User: The target is an iron-binding CDGSH-type zinc finger protein from Actinomycetes, possibly just one domain.
Target sequence: MSASDSPAPVTIVACPDGPLLVRGPAQIVDAEGKPVHRSRRTVALCRCGVSTIKPYCDGTHKLVGFRTDPQPEPQSRPQPQPQPEV
Starting minibinder, 94 residues: GPPPLFSAAESKRRLLKLLVELRIEVDRAKKTGDKLEATLVYAEFMATLDMGDEKIKRAIQKKGDRLRAVLAAPVFDAKKAKRIIKDIRKEVLQ

The two are predicted to dock like this:
Amino acid sequence: MSASDSPAPVTIVACPDGPLLVRGPAQIVDAEGKPVHRSRRTVALCRCGVSTIKPYCDGTHKLVGFRTDPQPEPQSRPQPQPQPEV
Amino acid sequence: GPPPLFSAAESKRRLLKLLVELRIEVDRAKKTGDKLEATLVYAEFMATLDMGDEKIKRAIQKKGDRLRAVLAAPVFDAKKAKRIIKDIRKEVLQ
């Protein structure tokens, strides 16, 4: 029965090209450390930086084309063409 | 390859539940003038949609964009929001 007192886990899903979905009991605070209103078991946190209700997502990540792609591979380096040694 | 996070049936069930909650928060926002909770549910709905079935995602994408615009507008048109929610529900149910 109480052989395990572990609290329920908080799950954070990194949505591709979108927010972080947080499920479960986590306190969310603003930059000043004050608790942010949270009334839902699942909330979406902004990653794109342009939400109008930060820290929460409002869907604007789609308007700005936010991407979470892996690092681009540096396959080529455009170089100005210098004059060769002479 | 790896299975999708949810089956198509589970995706529909989750989306339909969120549409009910979204409708409730739209009605509340009409009363209070505060769209925060409706916007929170909307964001959860769209994130859930984007992680789910691609056919449903394609069917709903434009309507979801229109709903975001209604929620973002300085004057909240709750009637239009509810009509869009109803149309989205029809697409989820096919």
């Amino acid at each position: 029965m109480s052989a395990s007192d572990s609290p329920a886990p908080v799950t954070i899903v990194a949505c591709p090209d979108g927010p972080l979905l947080v499920r479960g009991p986590a306190q969310i605070v603003d930059a000043e450390g004050k608790p942010v209103h949270r009334s839902r078991r699942t909330v979406a946190l902004c990653r794109c930086g342009v939400s109008t209700i930060k820290p929460y997502c409002d869907g604007t990540h789609k308007l700005v084309g936010f991407r979470t792609d892996p690092q681009p591979e540096p396959q080529s380096r455009p170089q100005p063409q210098p004059q060769p040694e002479v | 390859g790896p299975p999708p996070l949810f089956s198509a049936a589970e995706s529909k069930r989750r989306l339909l539940k969120l549409l009910v909650e979204l409708r409730i928060e739209v009605d509340r926002a009409k009363k209070t003038g505060d769209k925060l909770e409706a916007t929170l549910v909307y964001a959860e709905f769209m994130a859930t949609l984007d992680m789910g079935d691609e056919k449903i995602k394609r069917a709903i994408q434009k309507k979801g964009d229109r709903l975001r615009a209604v929620l973002a507008a300085p004057v909240f048109d709750a009637k239009k929001a509810k009509r869009i929610i109803k149309d989205i529900r029809k697409e989820v149910l096919q």
Where is the site?

Reply: It spans target strands around V13, L21 and T42, loops including H37 to R40 and T52 to G59, and a short helix containing K62. The binder faces it mainly with helix 2. All structures and outcomes here are computed rather than measured, and may be mistaken.

User: Could the binder edit E44R weaken the interaction?

Reply: Yes, it likely weakens it greatly. The helix 2 glutamate pairs with target R40 and touches T42. Arginine plausibly repels that R40, and no reliable pose emerges. The start remains the running best.

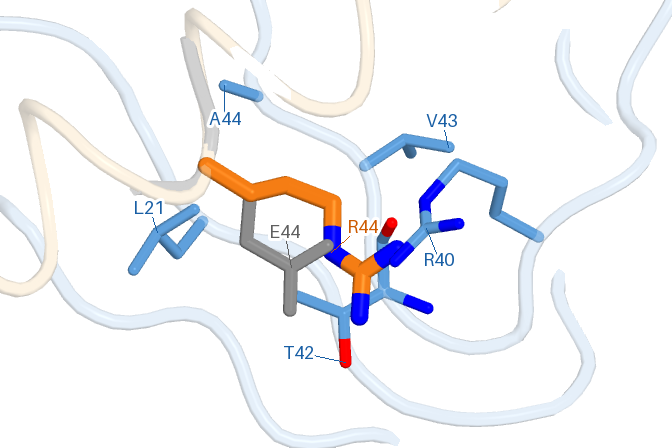
E44R overlaid on the earlier pose near target R40 and T42, with the old side chain gray, the new orange and target residues blue. The close-ups each come from a single predicted structure, whose polar contacts are dashed; the text counts only contacts that most of the models share.

User: Say what M46D does to the interaction.

Reply: It is predicted to tighten it, and becomes the running best. Methionine in helix 2 only rests against target K62; aspartate keeps that contact and adds a salt bridge, the likely source of the gain.

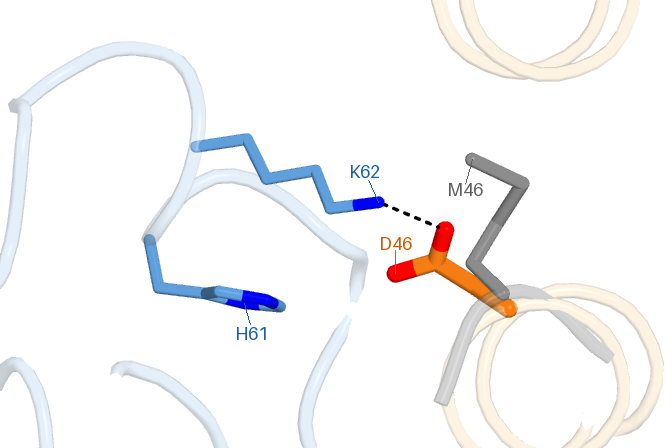
M46D beside target H61 and K62.

User: What is your best estimate for R14Q, L40W and A43I together?

Reply: Much weaker binding, by this estimate, so all are dropped. R14Q removes a like charge near target R23. Tryptophan reaches beyond target Y56 to H37 through R40, and isoleucine beyond C57 to A44 and D58, while binder T39 loses target I53. The added bulk may displace helix 2.

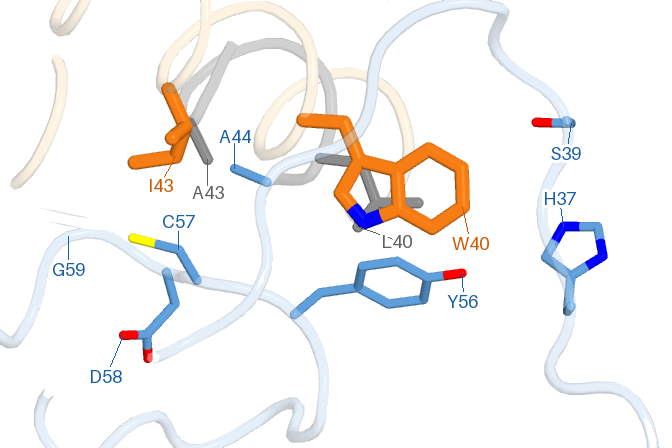
L40W and A43I among target H37, Y56, C57 and D58.

User: What happens when the binder carries E44Y, M51Y and V75T?

Reply: Binding probably deteriorates sharply, and none is kept. Binder Y44 loses the salt bridge to target R40, though binder E25 and E37 form new ones. Binder Y51 trades target L21 for P16, and loop position 75 makes no lasting contact. No single cause is isolated.

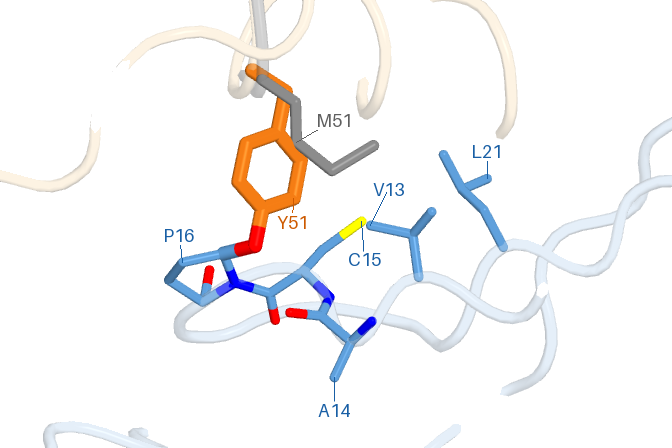
M51Y near target V13, C15, P16 and L21.

User: Comment on whether E37D with M51L favours binding.

Reply: The pair favours predicted binding, giving a new running best. The shorter acid retains hydrogen bonds to target H37 and S39. Leucine still covers target V13 and C15 but leaves L21, and binder L36 gains target H37. The fit may be snugger, though neither edit can claim sole credit.

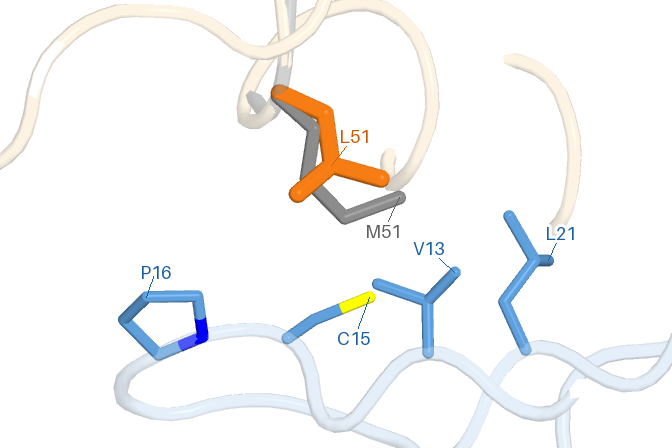
M51L beside target V13, C15 and L21.

User: Do D37N, T39Y and A43L impair binding?

Reply: Yes, predicted binding is badly impaired, and they are discarded. The original residues contact target H37 and S39, I53 and D58, and C57, respectively. The variant has no dependable pose, so crowding by the larger side chains is only a guess.

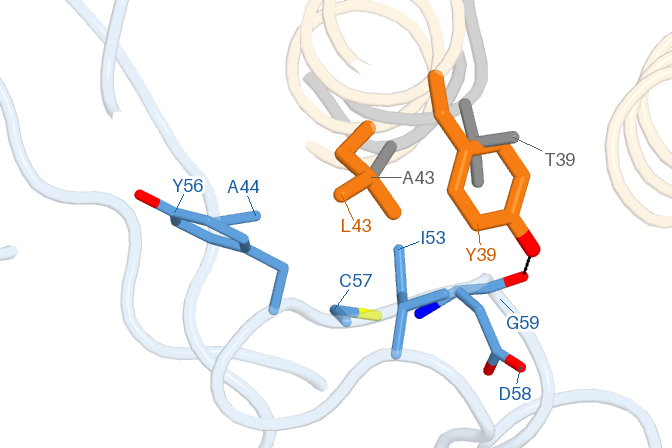
A43L and T39Y near target I53, C57 and D58.

User: Could D46M weaken the interaction?

Reply: Yes, it likely weakens it greatly, so aspartate stays. Restoring methionine loses target K62 here. Binder D50 also loses its bridge to that lysine, and binder L51 leaves target V13 and C15, suggesting that the aspartate anchors this end of the helix.

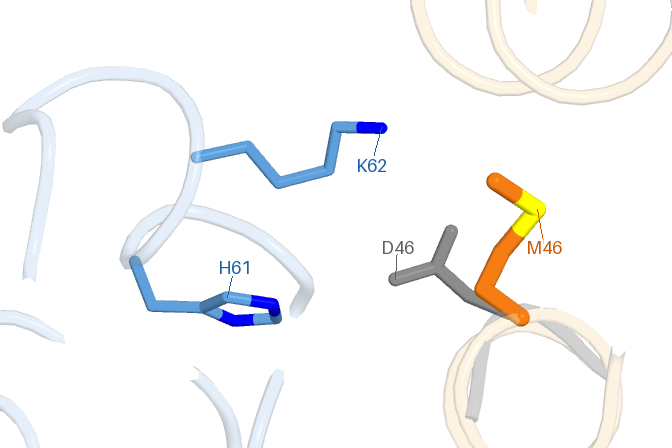
D46M beside target H61 and K62.

User: Say what L36D does to the interaction.

Reply: It is expected to loosen it, so leucine stays. Leucine lies against target H37 and I53, whereas aspartate only grazes I53, and binder D37 loses its hydrogen bond to target H37. A short, charged side chain seems poor cover for this patch.

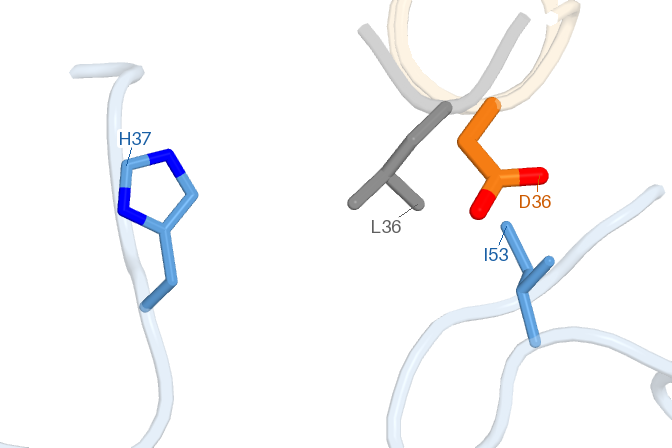
L36D near target H37 and I53.

User: What is your estimate for E21L with L36V?

Reply: Far weaker binding, by this estimate; neither is retained. Leucine in helix 1 cannot keep the salt bridge to target R40, and the shorter valine loses target H37 and scarcely reaches I53. Both losses may contribute.

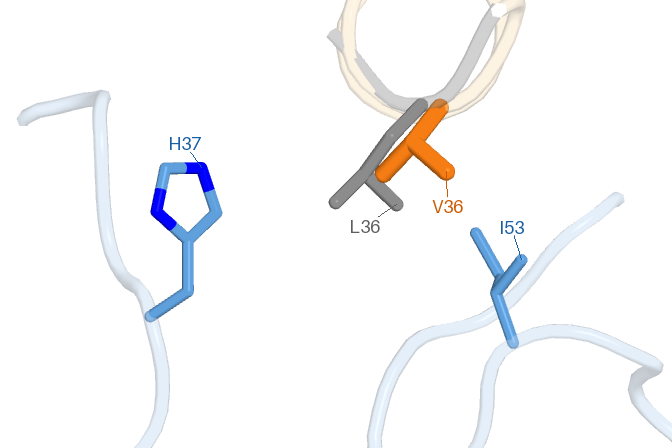
L36V near target H37 and I53.

User: What happens to binding with V41W?

Reply: It probably deteriorates steeply, and the edit is rejected. Both valine and tryptophan touch target R40, so the contacts don't explain the drop. The ring may simply be too large.

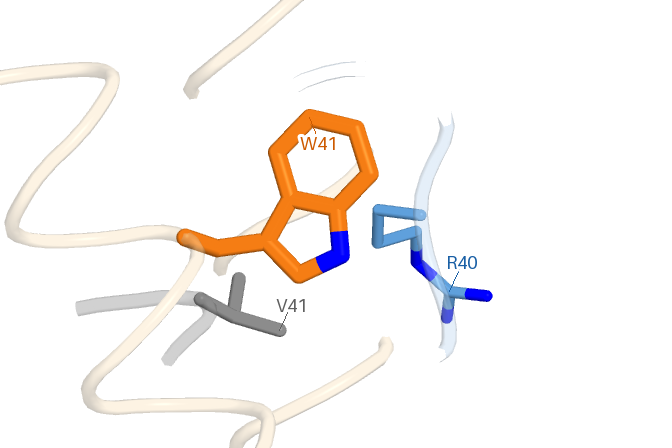
V41W beside target R40.

User: Comment on Y42H, D46E and R68E together.

Reply: They strongly disfavour predicted binding and are set aside. Beforehand, binder Y42 brushes target D58 and G59, binder D46 pairs with target K62, and R68 in helix 3 meets target G59 and L63. Afterwards, no pose is trustworthy. A new acid near target D58 might be unwelcome, but the effects are inseparable.

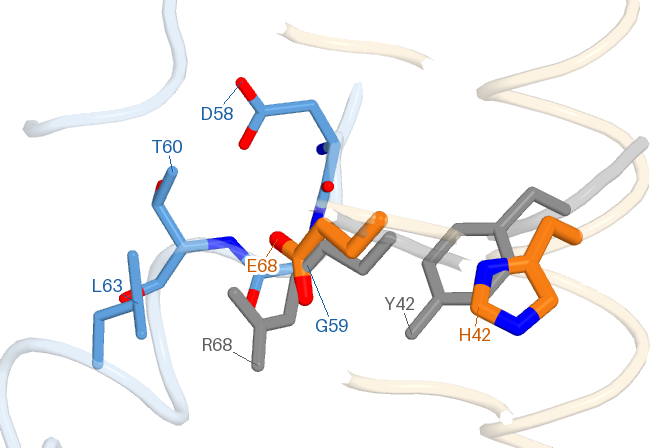
R68E and Y42H overlaid on the earlier pose near target D58, G59 and L63.

User: Does L40F impair binding?

Reply: Yes, modelled binding is impaired, so leucine remains. Phenylalanine keeps target Y56 and adds H37 and I53, but binder L36 and D37 both lose target H37. The ring appears to intrude on its neighbours, costing more than it adds.

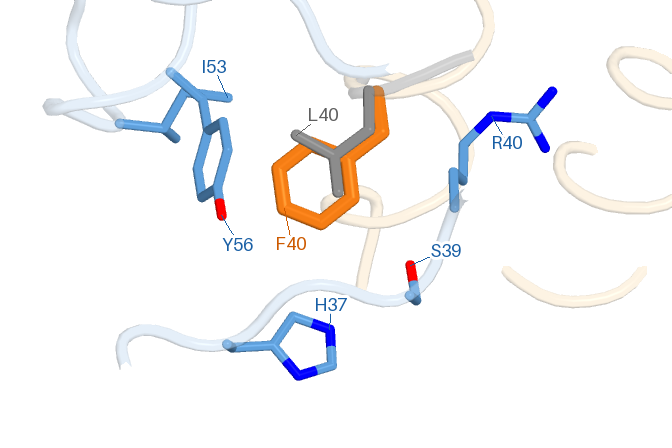
L40F among target H37, I53 and Y56.

User: Could A43S weaken the interaction?

Reply: Unlikely; it should stay similar, and the running best keeps alanine. Serine preserves the contact with target C57 and hydrogen-bonds to its backbone. The cost of taking a hydroxyl out of water may offset that bond.

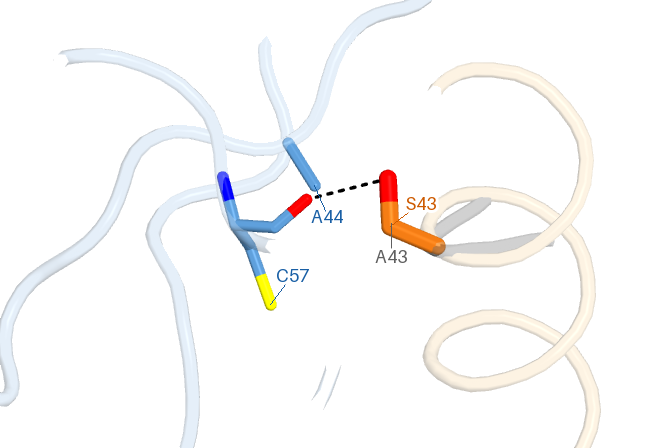
A43S beside target A44 and C57.

User: Say what T39R, V41A and D87A do to the interaction.

Reply: They are predicted to tighten it, and all enter the running best. Threonine touches target I53 and D58; arginine keeps I53, forms a salt bridge with D58 and hydrogen-bonds to T52. Binder A41 still meets target R40, while position 87 in helix 4 has no stable contact. Arginine is a plausible contributor, but is not tested alone.

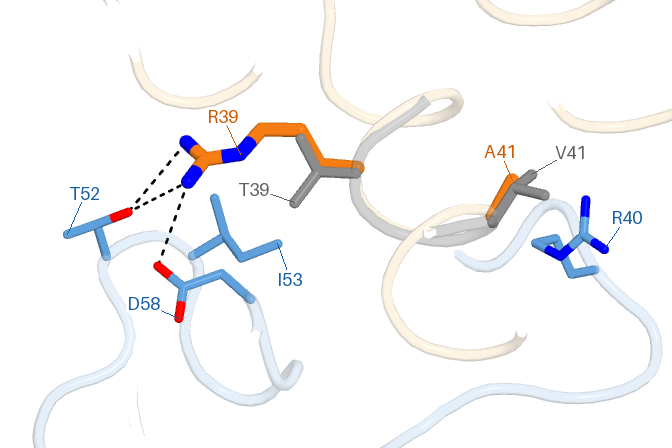
T39R and V41A near target R40, T52, I53 and D58.

User: Does E44H strengthen, weaken or preserve binding?

Reply: It preserves it, by this estimate, and glutamate stays. Histidine replaces the salt bridge to target R40 with a hydrogen bond and retains T42. Binder A41 loses target R40, while binder P2 gains target P16. A neutral polar partner apparently suffices here.

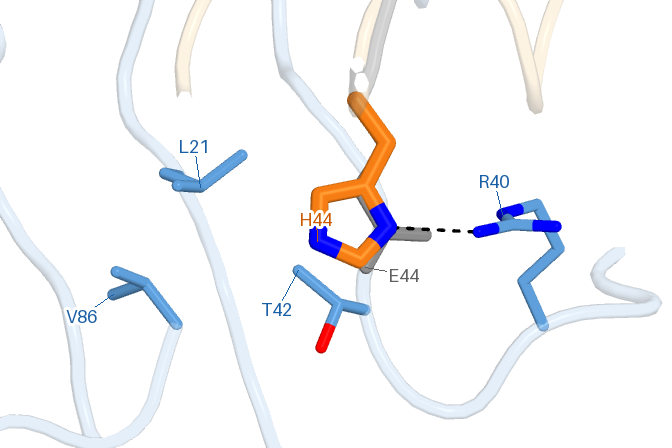
E44H beside target R40 and T42.

User: What happens with L36Y, R39I and A41Q?

Reply: Binding probably falls heavily, and none carries forward. The original residues engage target H37, I53, T52, D58 and R40; the variant cannot be placed reliably. Isoleucine cannot reproduce arginine's polar bonds, and the other two add bulk, so several causes are possible.

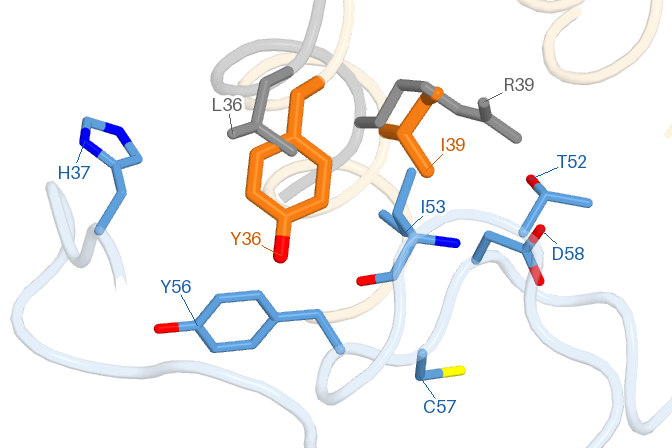
L36Y and R39I overlaid on the earlier pose near target H37, T52, I53 and D58.

User: Comment on whether A47W with R68Y favours binding.

Reply: The pair strongly disfavours predicted binding and is dropped. Tryptophan adds target T42 to alanine's L21 contact. Tyrosine keeps target G59 and L63, adding D58 and a hydrogen bond to T60. However, binder A41, A43 and E44 lose contacts with target R40, C57 and T42, respectively, perhaps because the rings prop helix 2 away.

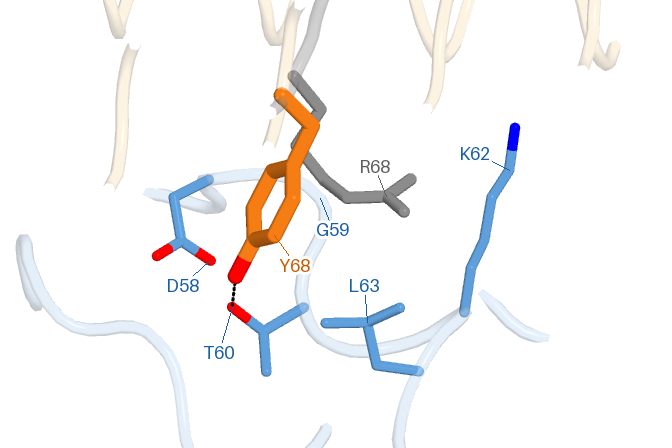
R68Y among target D58, G59, T60 and L63.

User: Which design is best overall?

Reply: The one from the step introducing T39R, V41A and D87A, which also carries E37D, M46D and M51L. It is predicted to bind far better than the start, with a confidently modelled interface.
Final sequence: GPPPLFSAAESKRRLLKLLVELRIEVDRAKKTGDKLDARLAYAEFDATLDLGDEKIKRAIQKKGDRLRAVLAAPVFDAKKAKRIIKAIRKEVLQ

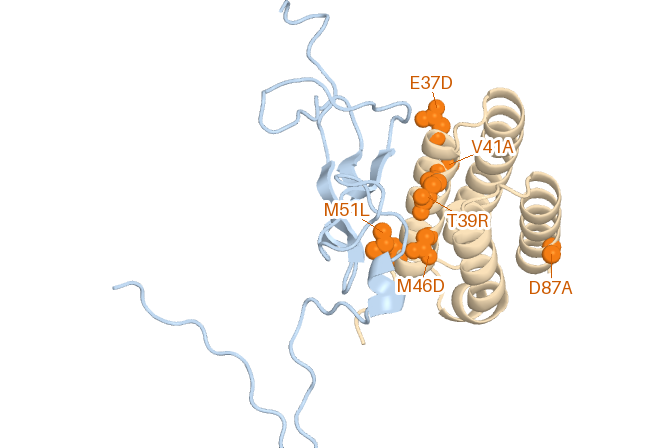
The final complex, with the target pale blue, the binder pale orange and side chains differing from the start as orange spheres.

User: What does this target want from a binder?

Reply: The predictions favour a close-fitting helix 2 with complementary charges. The clearest preference is binder D46, joining D50 at target K62. Target R40 pairs with binder E21 and E44, with histidine tolerated at 44. Binder R39 reaches target D58 and T52, and binder D37 bonds to target H37 and S39, though both arrive alongside other edits.

Leucines at binder positions 36, 40 and 51 cover target I53, Y56 and the V13/C15 patch, respectively. Small residues appear to suit binder positions 41, 43 and 47, and binder R68 supports the edge at target G59 and L63.

The predictions argue against arginine at binder position 44, methionine at 46, aspartate at 36 and large rings at 40 or 41. Extra contacts from bulky side chains repeatedly come with lost contacts nearby and weaker predicted binding.